# Designing a minibinder against Glaciimonas thioredoxin

How does a small protein grip a site built largely from loops? On thioredoxin from Glaciimonas, the site in question combines a tryptophan, prolines and aliphatic side chains with polar backbone groups and charges of both signs. A binder has to cover the nonpolar surface while leaving the polar groups either partnered or open to water.

Target sequence: MSALPDLKADAVADFTSNTSGFSLIDFWAPWCGPCIAQTPTLDTLSSEFKGQVRMAKVNIDDAAELAQTHGIRGVPTLILFEDGKPVSQKVGLQSKSSLHAWLTDAVSQH

Starting binder, 82 residues: SEEYEREARKKVRKILRVLKKQKSEEEMIEALSKQFPMFSDRKIAREFVDRVLEVGLDDEDGVVEIFERIQEKYYGANENDQ

A model of the two together, with the target as the first chain:
Amino acid sequence: MSALPDLKADAVADFTSNTSGFSLIDFWAPWCGPCIAQTPTLDTLSSEFKGQVRMAKVNIDDAAELAQTHGIRGVPTLILFEDGKPVSQKVGLQSKSSLHAWLTDAVSQH
Amino acid sequence: SEEYEREARKKVRKILRVLKKQKSEEEMIEALSKQFPMFSDRKIAREFVDRVLEVGLDDEDGVVEIFERIQEKYYGANENDQ
Repeated sequence: MSALPDLKADAVADFTSNTSGFSLIDFWAPWCGPCIAQTPTLDTLSSEFKGQVRMAKVNIDDAAELAQTHGIRGVPTLILFEDGKPVSQKVGLQSKSSLHAWLTDAVSQH
Repeated sequence: SEEYEREARKKVRKILRVLKKQKSEEEMIEALSKQFPMFSDRKIAREFVDRVLEVGLDDEDGVVEIFERIQEKYYGANENDQ
């Protein structure tokens, strides 16, 4: 059970653009073992970065055009947005420490 | 989980329907790389097709196992986190 809201493809632009700051989108699929393995880590990070990074997920089987727009070739793919613009991404299962460092660096760049 | 297993088998059935329509290994690889994002890297598609052909297109359980192994190999955390 994930704490991240499951967005439809057409809601991603509003989600990432209706905030000043950082948004993280988890592109995943229900048939993707590594995606499922990453879910507890993302749930934890969502809590730890509350107020700094908004997080949601998108099922790529329901988002073919969006996946194509972002050049998504495999899952899981995490895309970090700043002020509605994609600024960084991670492909494949990532450790909590790797993701924590990644998000910390992003929010601290000032 | 039961949901994960169901979804994996459902996806494999879709993949197998595509593969069974092709006339050669090269056509199988091409069809996978164009229709399924995780196989867009042709090396990954080739490895998958090679392994599927070794067990046979009618061995759904074997293909599910191959599908899971390929995902772990290329999208799991095996290289740096474990």

All structures and binding outcomes here are computed predictions, with no laboratory measurement behind them. Each step changes the binder and compares it with the baseline, the best design up to that point.

At the start, the binder surrounds target W31 with Y4, E7 and K11 from helix 1, M38 from a loop, and F67 and Q71 from helix 4. Binder K11 also forms a salt bridge with target D61, while binder Y75 and A77 lie near target L93.

## Helices 1 and 4 around the target's tryptophan

Step 1. Q71K is predicted to diminish binding sharply. In the baseline, this helix 4 glutamine rests against target W31 and P34 and forms a hydrogen bond to the W31 backbone. The variant has no reliable pose, so its contacts are unknown. A plausible cost is partly burying a charge where a neutral amide sat.

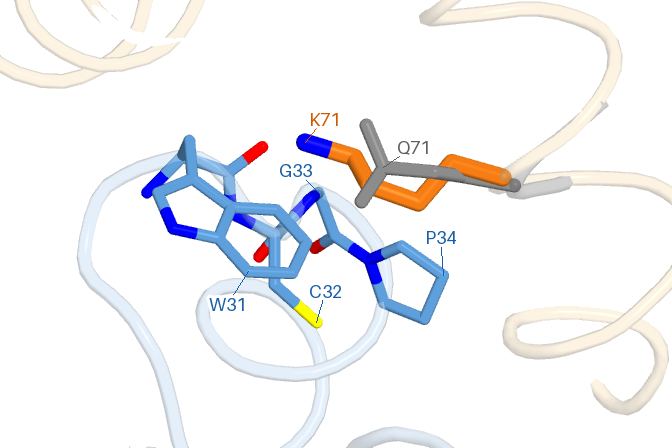
Q71K laid onto the baseline pose near target W31 and P34, with the old side chain gray, the new one orange and target residues blue. Throughout, dashed lines are the polar contacts of just the one model drawn; the discussion ignores those that don't recur across predictions.

Step 2. Y4K with F67L is expected to reduce affinity greatly. Binder Y4 lies against target W31 and G33, and binder F67 meets W31 from helix 4. The variant cannot be placed with confidence. Losing aromatic surface beside the tryptophan may be responsible, but this pair cannot separate the two changes.

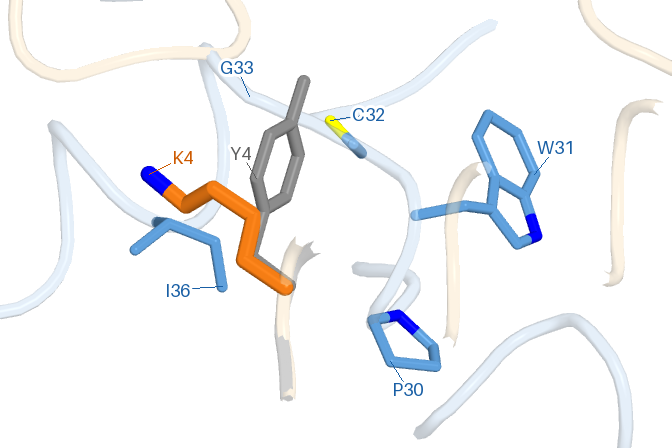
Y4K laid onto the baseline pose near target P30, W31, G33 and I36.

Step 3. Q71N is predicted to destabilize the complex. Asparagine keeps the amide but is one methylene shorter, so it may not reach target W31 and P34 as glutamine does. With the pose uncertain, that remains an inference.

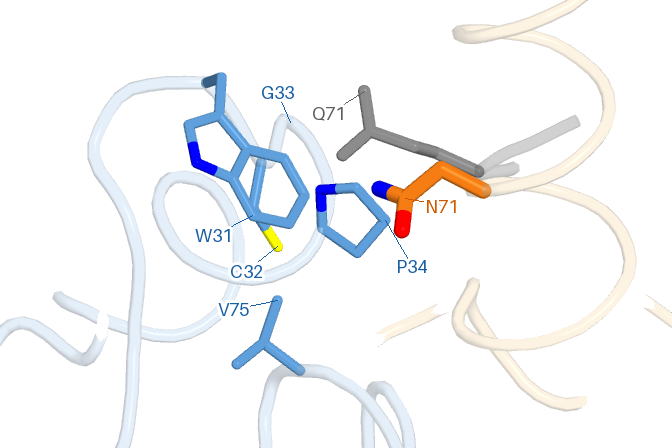
Q71N near target W31, G33 and P34.

Step 4. For A8Y, a large reduction in affinity is expected. This helix 1 alanine only grazes target W31, and the tyrosine variant yields no dependable pose. A broad, rigid ring may be the wrong shape for the space beside the tryptophan.

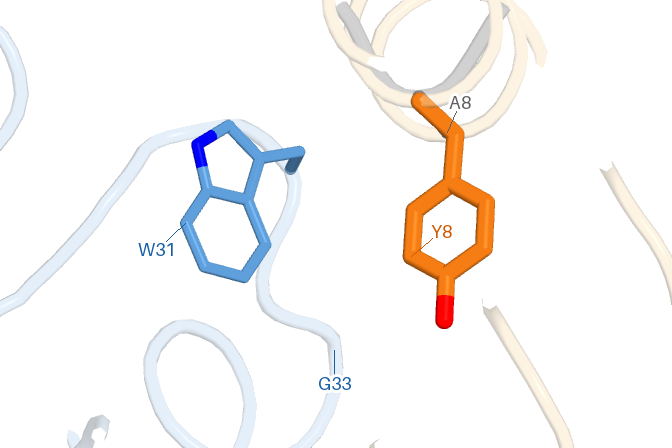
A8Y near target W31 and G33.

Step 5. Q71F is predicted to diminish binding. Phenylalanine offers target W31 and P34 more nonpolar surface, but it is bulkier than glutamine and cannot form the same hydrogen bond. No clear pose emerges. Taken together, the variants at 71 suggest a need for a neutral, slender side chain of the right length.

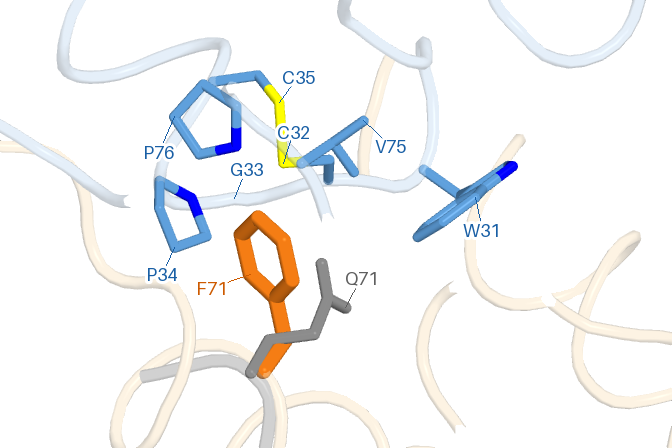
Q71F laid onto the baseline pose near target W31, P34, V75 and P76.

Step 6. F67L alone is predicted to destabilize the complex severely, and its pose is unresolved. Leucine is hydrophobic but lacks the flat face that phenylalanine can offer target W31. This change is enough to account for step 2, which leaves the effect of Y4K unknown.

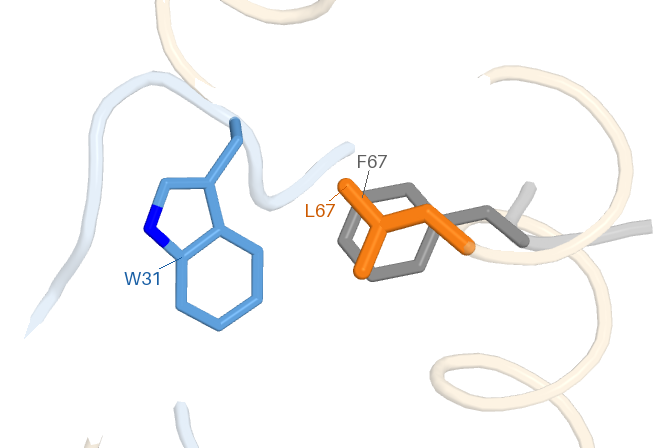
F67L beside target W31.

Step 7. With F67W, affinity is expected to be reduced, though less than with leucine. Again there is no trustworthy pose. Aromatic character may preserve some of the fit against target W31, while the larger ring may crowd it.

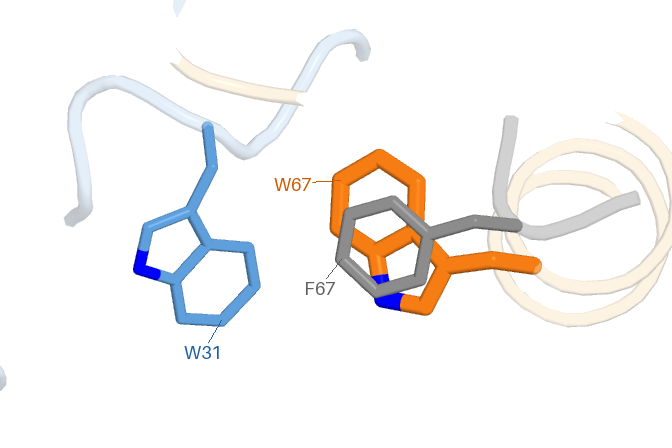
F67W beside target W31.

## The binder's tail and first helix

Step 8. A77E is predicted to leave binding essentially unchanged, and the baseline stays. Alanine, in the loop after helix 4, rests on target L93, whereas glutamate only brushes it. This peripheral contact seems to contribute little.

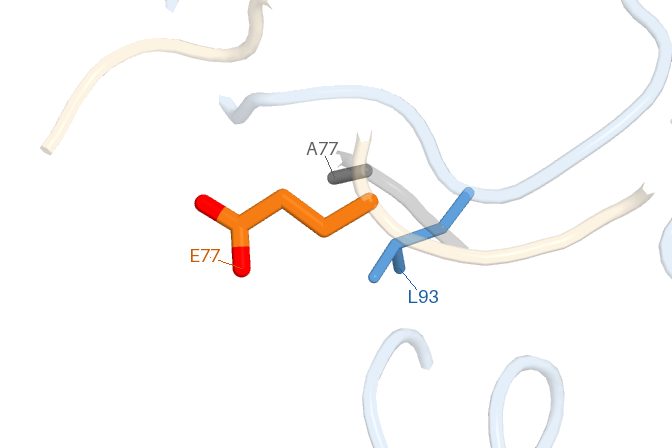
A77E beside target L93.

Step 9. Y4F with E7K is expected to reduce affinity steeply. In the baseline, binder Y4 contacts target W31 and G33, and binder E7 contacts target P30 and W31. The variant loses a hydroxyl and reverses a charge on helix 1. Its placement is uncertain, and neither change can be singled out.

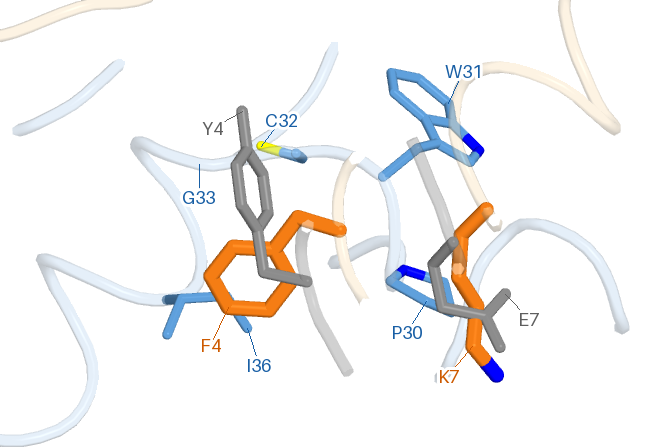
Y4F and E7K near target P30, W31, G33 and I36.

## The binder's central loop and its neighbors

Step 10. M38E is predicted to boost binding, and it becomes the baseline. Glutamate stays against target W31, as methionine did, but brings a negative charge close to target D61, which would ordinarily be unfavorable. Elsewhere, binder P37 gains contact with target A64 and A67, and binder D41 with target R73. Binder Q71 loses its hydrogen bond to the W31 backbone and its contact with target P34.

The gain may come from the loop settling against more of the target, although the contacts do not show why glutamate would cause that. Notice also that the Q71 hydrogen bond appears dispensable.

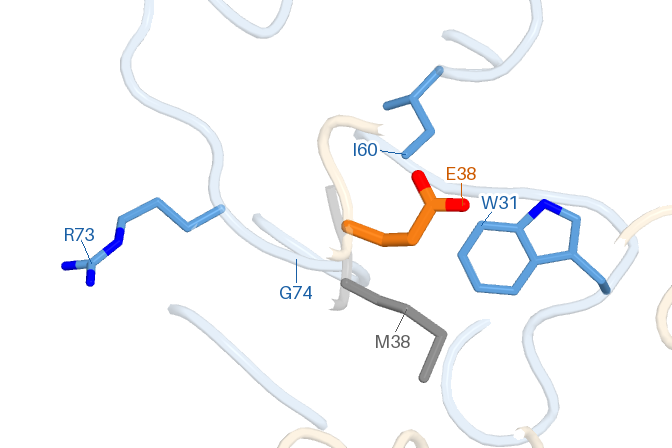
M38E near target W31, I60, R73 and G74.

Step 11. E7Q with E38D is predicted to destabilize the complex greatly. One change neutralizes the side chain lying on target P30 and W31. The other keeps the charge at 38 but shortens its reach toward W31. Without a credible pose, either or both could be responsible.

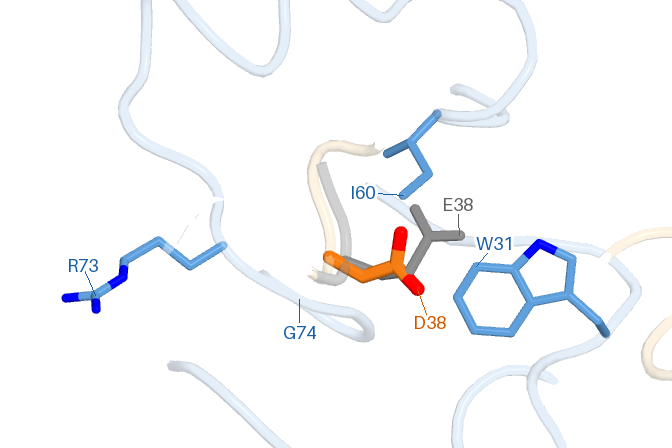
E38D near target W31, I60, R73 and G74.

Step 12. A steep reduction in affinity is expected from S40D. The loop serine makes only glancing contact with target I72 and R73, and the variant has no well-defined pose. An acid near arginine looks attractive, but here it may be crowded against target I72 or repelled by binder E38 and D41.

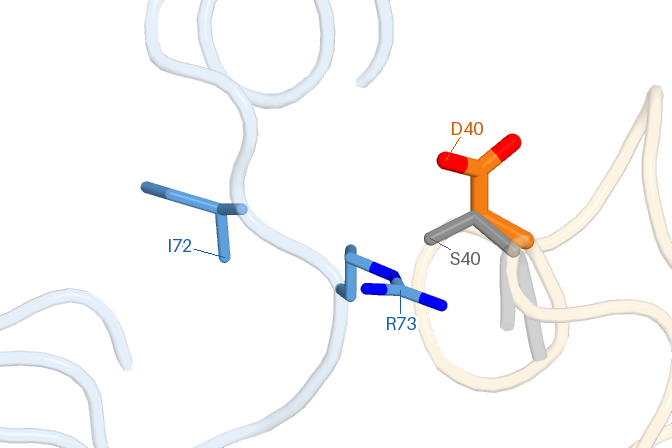
S40D near target I72 and R73.

Step 13. A8M with S40A is predicted to boost binding strongly, and both changes join E38 in the baseline. Binder M8 packs against target W31, which alanine scarcely reached, and binder A40 settles against target R73. Binder Y4 trades its contact with target G33 for one with I36, while binder E7 leaves target W31 and stays on P30.

Flexible methionine may fill a space that rigid tyrosine could not, and alanine may suit the nonpolar stem of the arginine. The credit belongs to the pair, since neither change is tested alone.

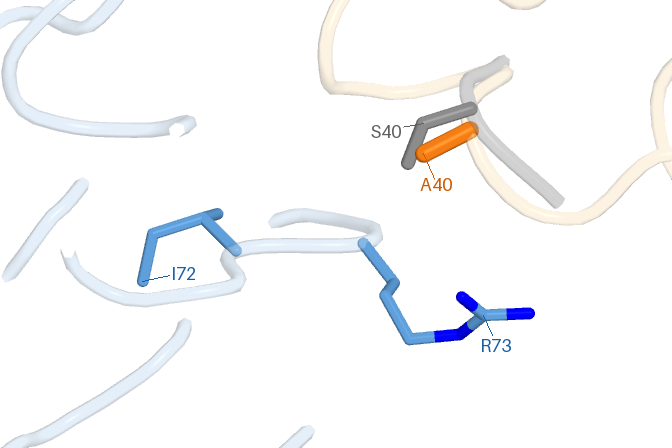
S40A near target I72 and R73.

## The rim of the tryptophan pocket

Step 14. Q71K, now made in this baseline, is again predicted to diminish binding sharply, with no reliable pose. Here glutamine lies against target W31 without the backbone hydrogen bond. Loss of that bond therefore cannot be the whole explanation, and a poorly accommodated charge or shape is more likely.

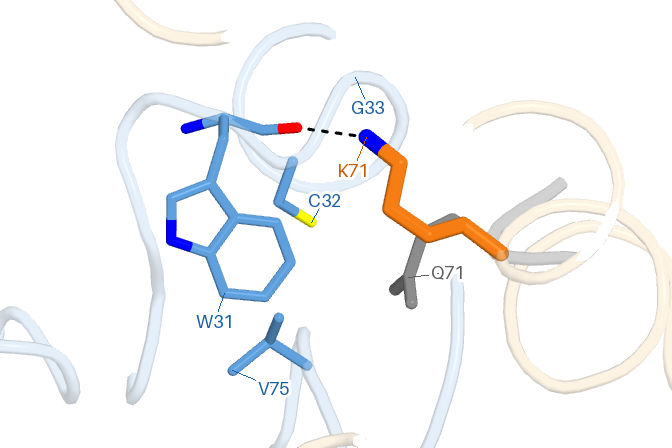
Q71K near target W31, G33 and V75.

Step 15. E7R is expected to reduce affinity by a wide margin. Arginine lies against target P30 just as glutamate does, so the contacts do not explain the result. One possibility is that the acid supports helix 1, where it sits about a turn from binder K11.

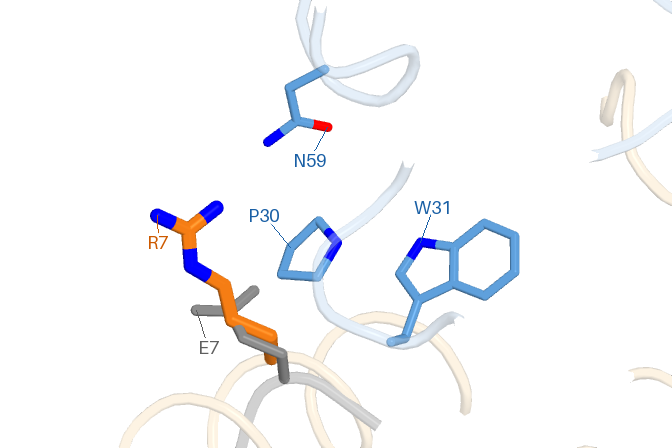
E7R near target P30, W31 and N59.

Step 16. E7A with L19A is predicted to destabilize the complex heavily. Binder A7 touches target P30 and also W31, while position 19, further along helix 1, has no persistent target contact in either form. Binder P37 loses target A64, and binder E38 is no longer close to target D61. Removing the acid may matter, but trimming the leucine could also loosen the binder's fold.

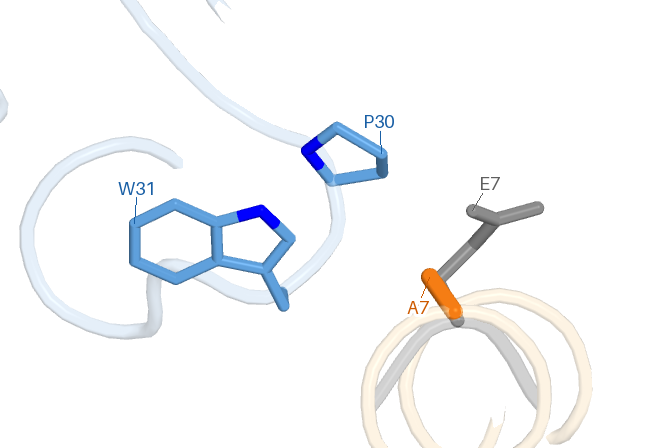
E7A near target P30 and W31.

## The loop facing the target's arginine

Step 17. E38L with D41Q is expected to leave affinity about the same, so neither is carried forward. Leucine keeps the contact with target W31 and removes the like-charge pairing with target D61. Glutamine still lies along target R73 but gives up the salt bridge that D41 makes in the baseline. Binder Q71 regains target P34 and its hydrogen bond to the W31 backbone, while binder P37 loses target A64 and A67. Gains and losses may cancel, and neither acid appears indispensable when both are replaced.

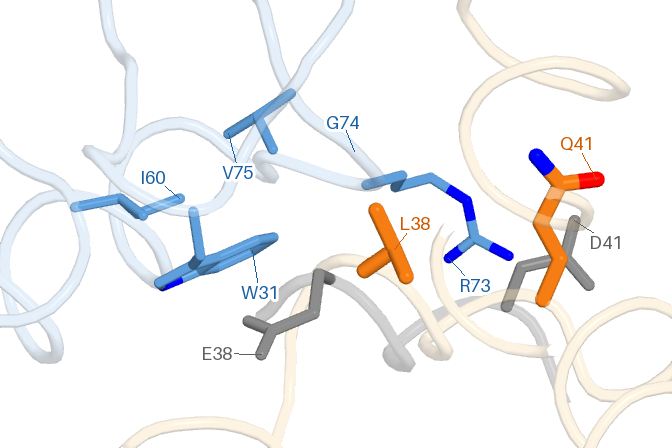
E38L and D41Q near target W31, I60, R73 and G74.

Step 18. K34M with A40V is predicted to diminish binding greatly. Binder K34, on helix 2, skims target Q68, and methionine makes no lasting contact. Valine only grazes target I72 and R73, where alanine sat against R73. Binder P37 loses target A64 and A67, and binder E38 is no longer near target D61. The branched valine may push the loop away, though K34M could contribute.

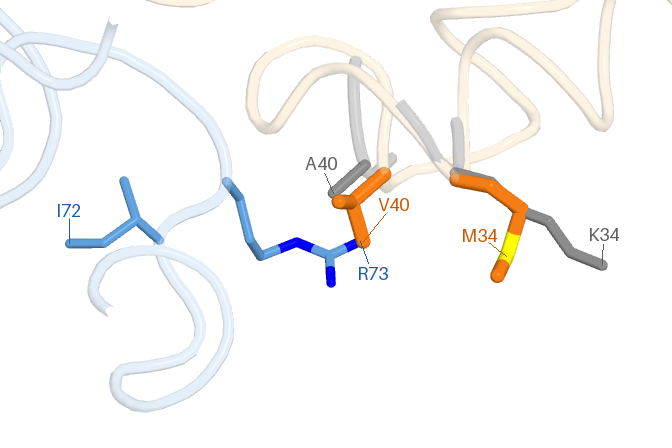
A40V and K34M, with target I72 and R73 drawn.

Step 19. For P37K with A77P, the prediction is a strongly destabilized complex. Binder K37 keeps target A67, loses A64 and lies against R73, another positive side chain. Binder P77 rests on target L93, which alanine only brushes in this baseline. Binder M8 loses target W31, the salt bridge from binder K11 to target D61 breaks, and binder E38 no longer sits close to D61. Replacing the rigid loop proline may shift the whole interface, but the two changes are not tested apart.

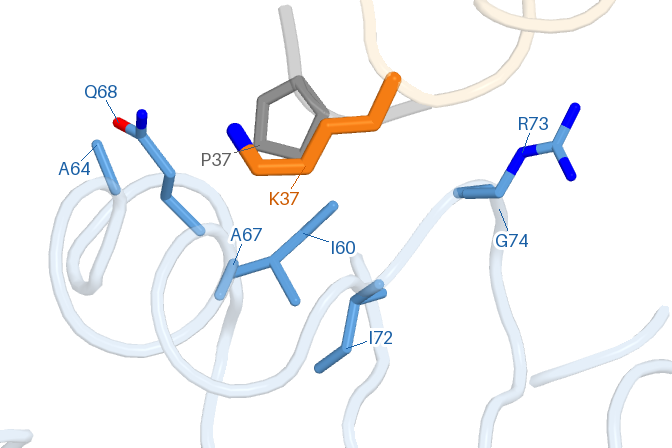
P37K near target A64, A67, I72 and R73.

## The assembled interface

The best design is the baseline from step 13, carrying A8M, M38E and S40A. It has a confidently modelled interface and is predicted to bind far better than the starting design.

Final binder: SEEYEREMRKKVRKILRVLKKQKSEEEMIEALSKQFPEFADRKIAREFVDRVLEVGLDDEDGVVEIFERIQEKYYGANENDQ

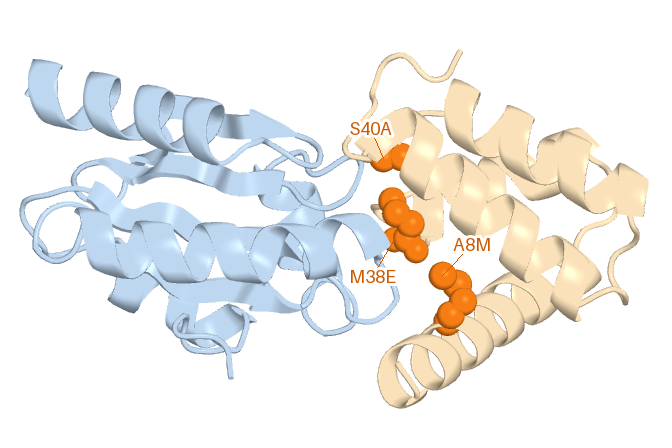
The whole final complex, with the target pale blue, the binder pale orange and the side chains changed from the start shown as orange spheres.

## What this target asks of a binder

The predictions favor a closely fitted enclosure for target W31, formed by binder Y4, M8, K11, E38, F67 and Q71. Phenylalanine at 67 and glutamine at 71 outperform every replacement tried. Methionine at 8 is favored together with alanine at 40. Glutamate at 38 is preferred to methionine, and leucine is tolerated there alongside Q41.

Around that center, the favored design keeps glutamate at 7 against target P30, proline at 37 against target A64 and A67, and a small side chain at 40 against target R73. Binder K11 and D41 form salt bridges with target D61 and R73, respectively. Binder Y75 covers target G74, V75, V91 and G92 and forms hydrogen bonds with the R73 and L93 backbones, although no step tests its contribution. Position 77 tolerates glutamate in the starting design.

The predictions disfavor a positive charge at 7 or 71, tyrosine at 8, aspartate at 40, and leucine or tryptophan at 67. Valine at 40 and lysine at 37 are suspect, but appear only in pairs. Across this site, the predictions favor matching the length and shape of each side chain to its space over simply adding bulk or an opposite charge.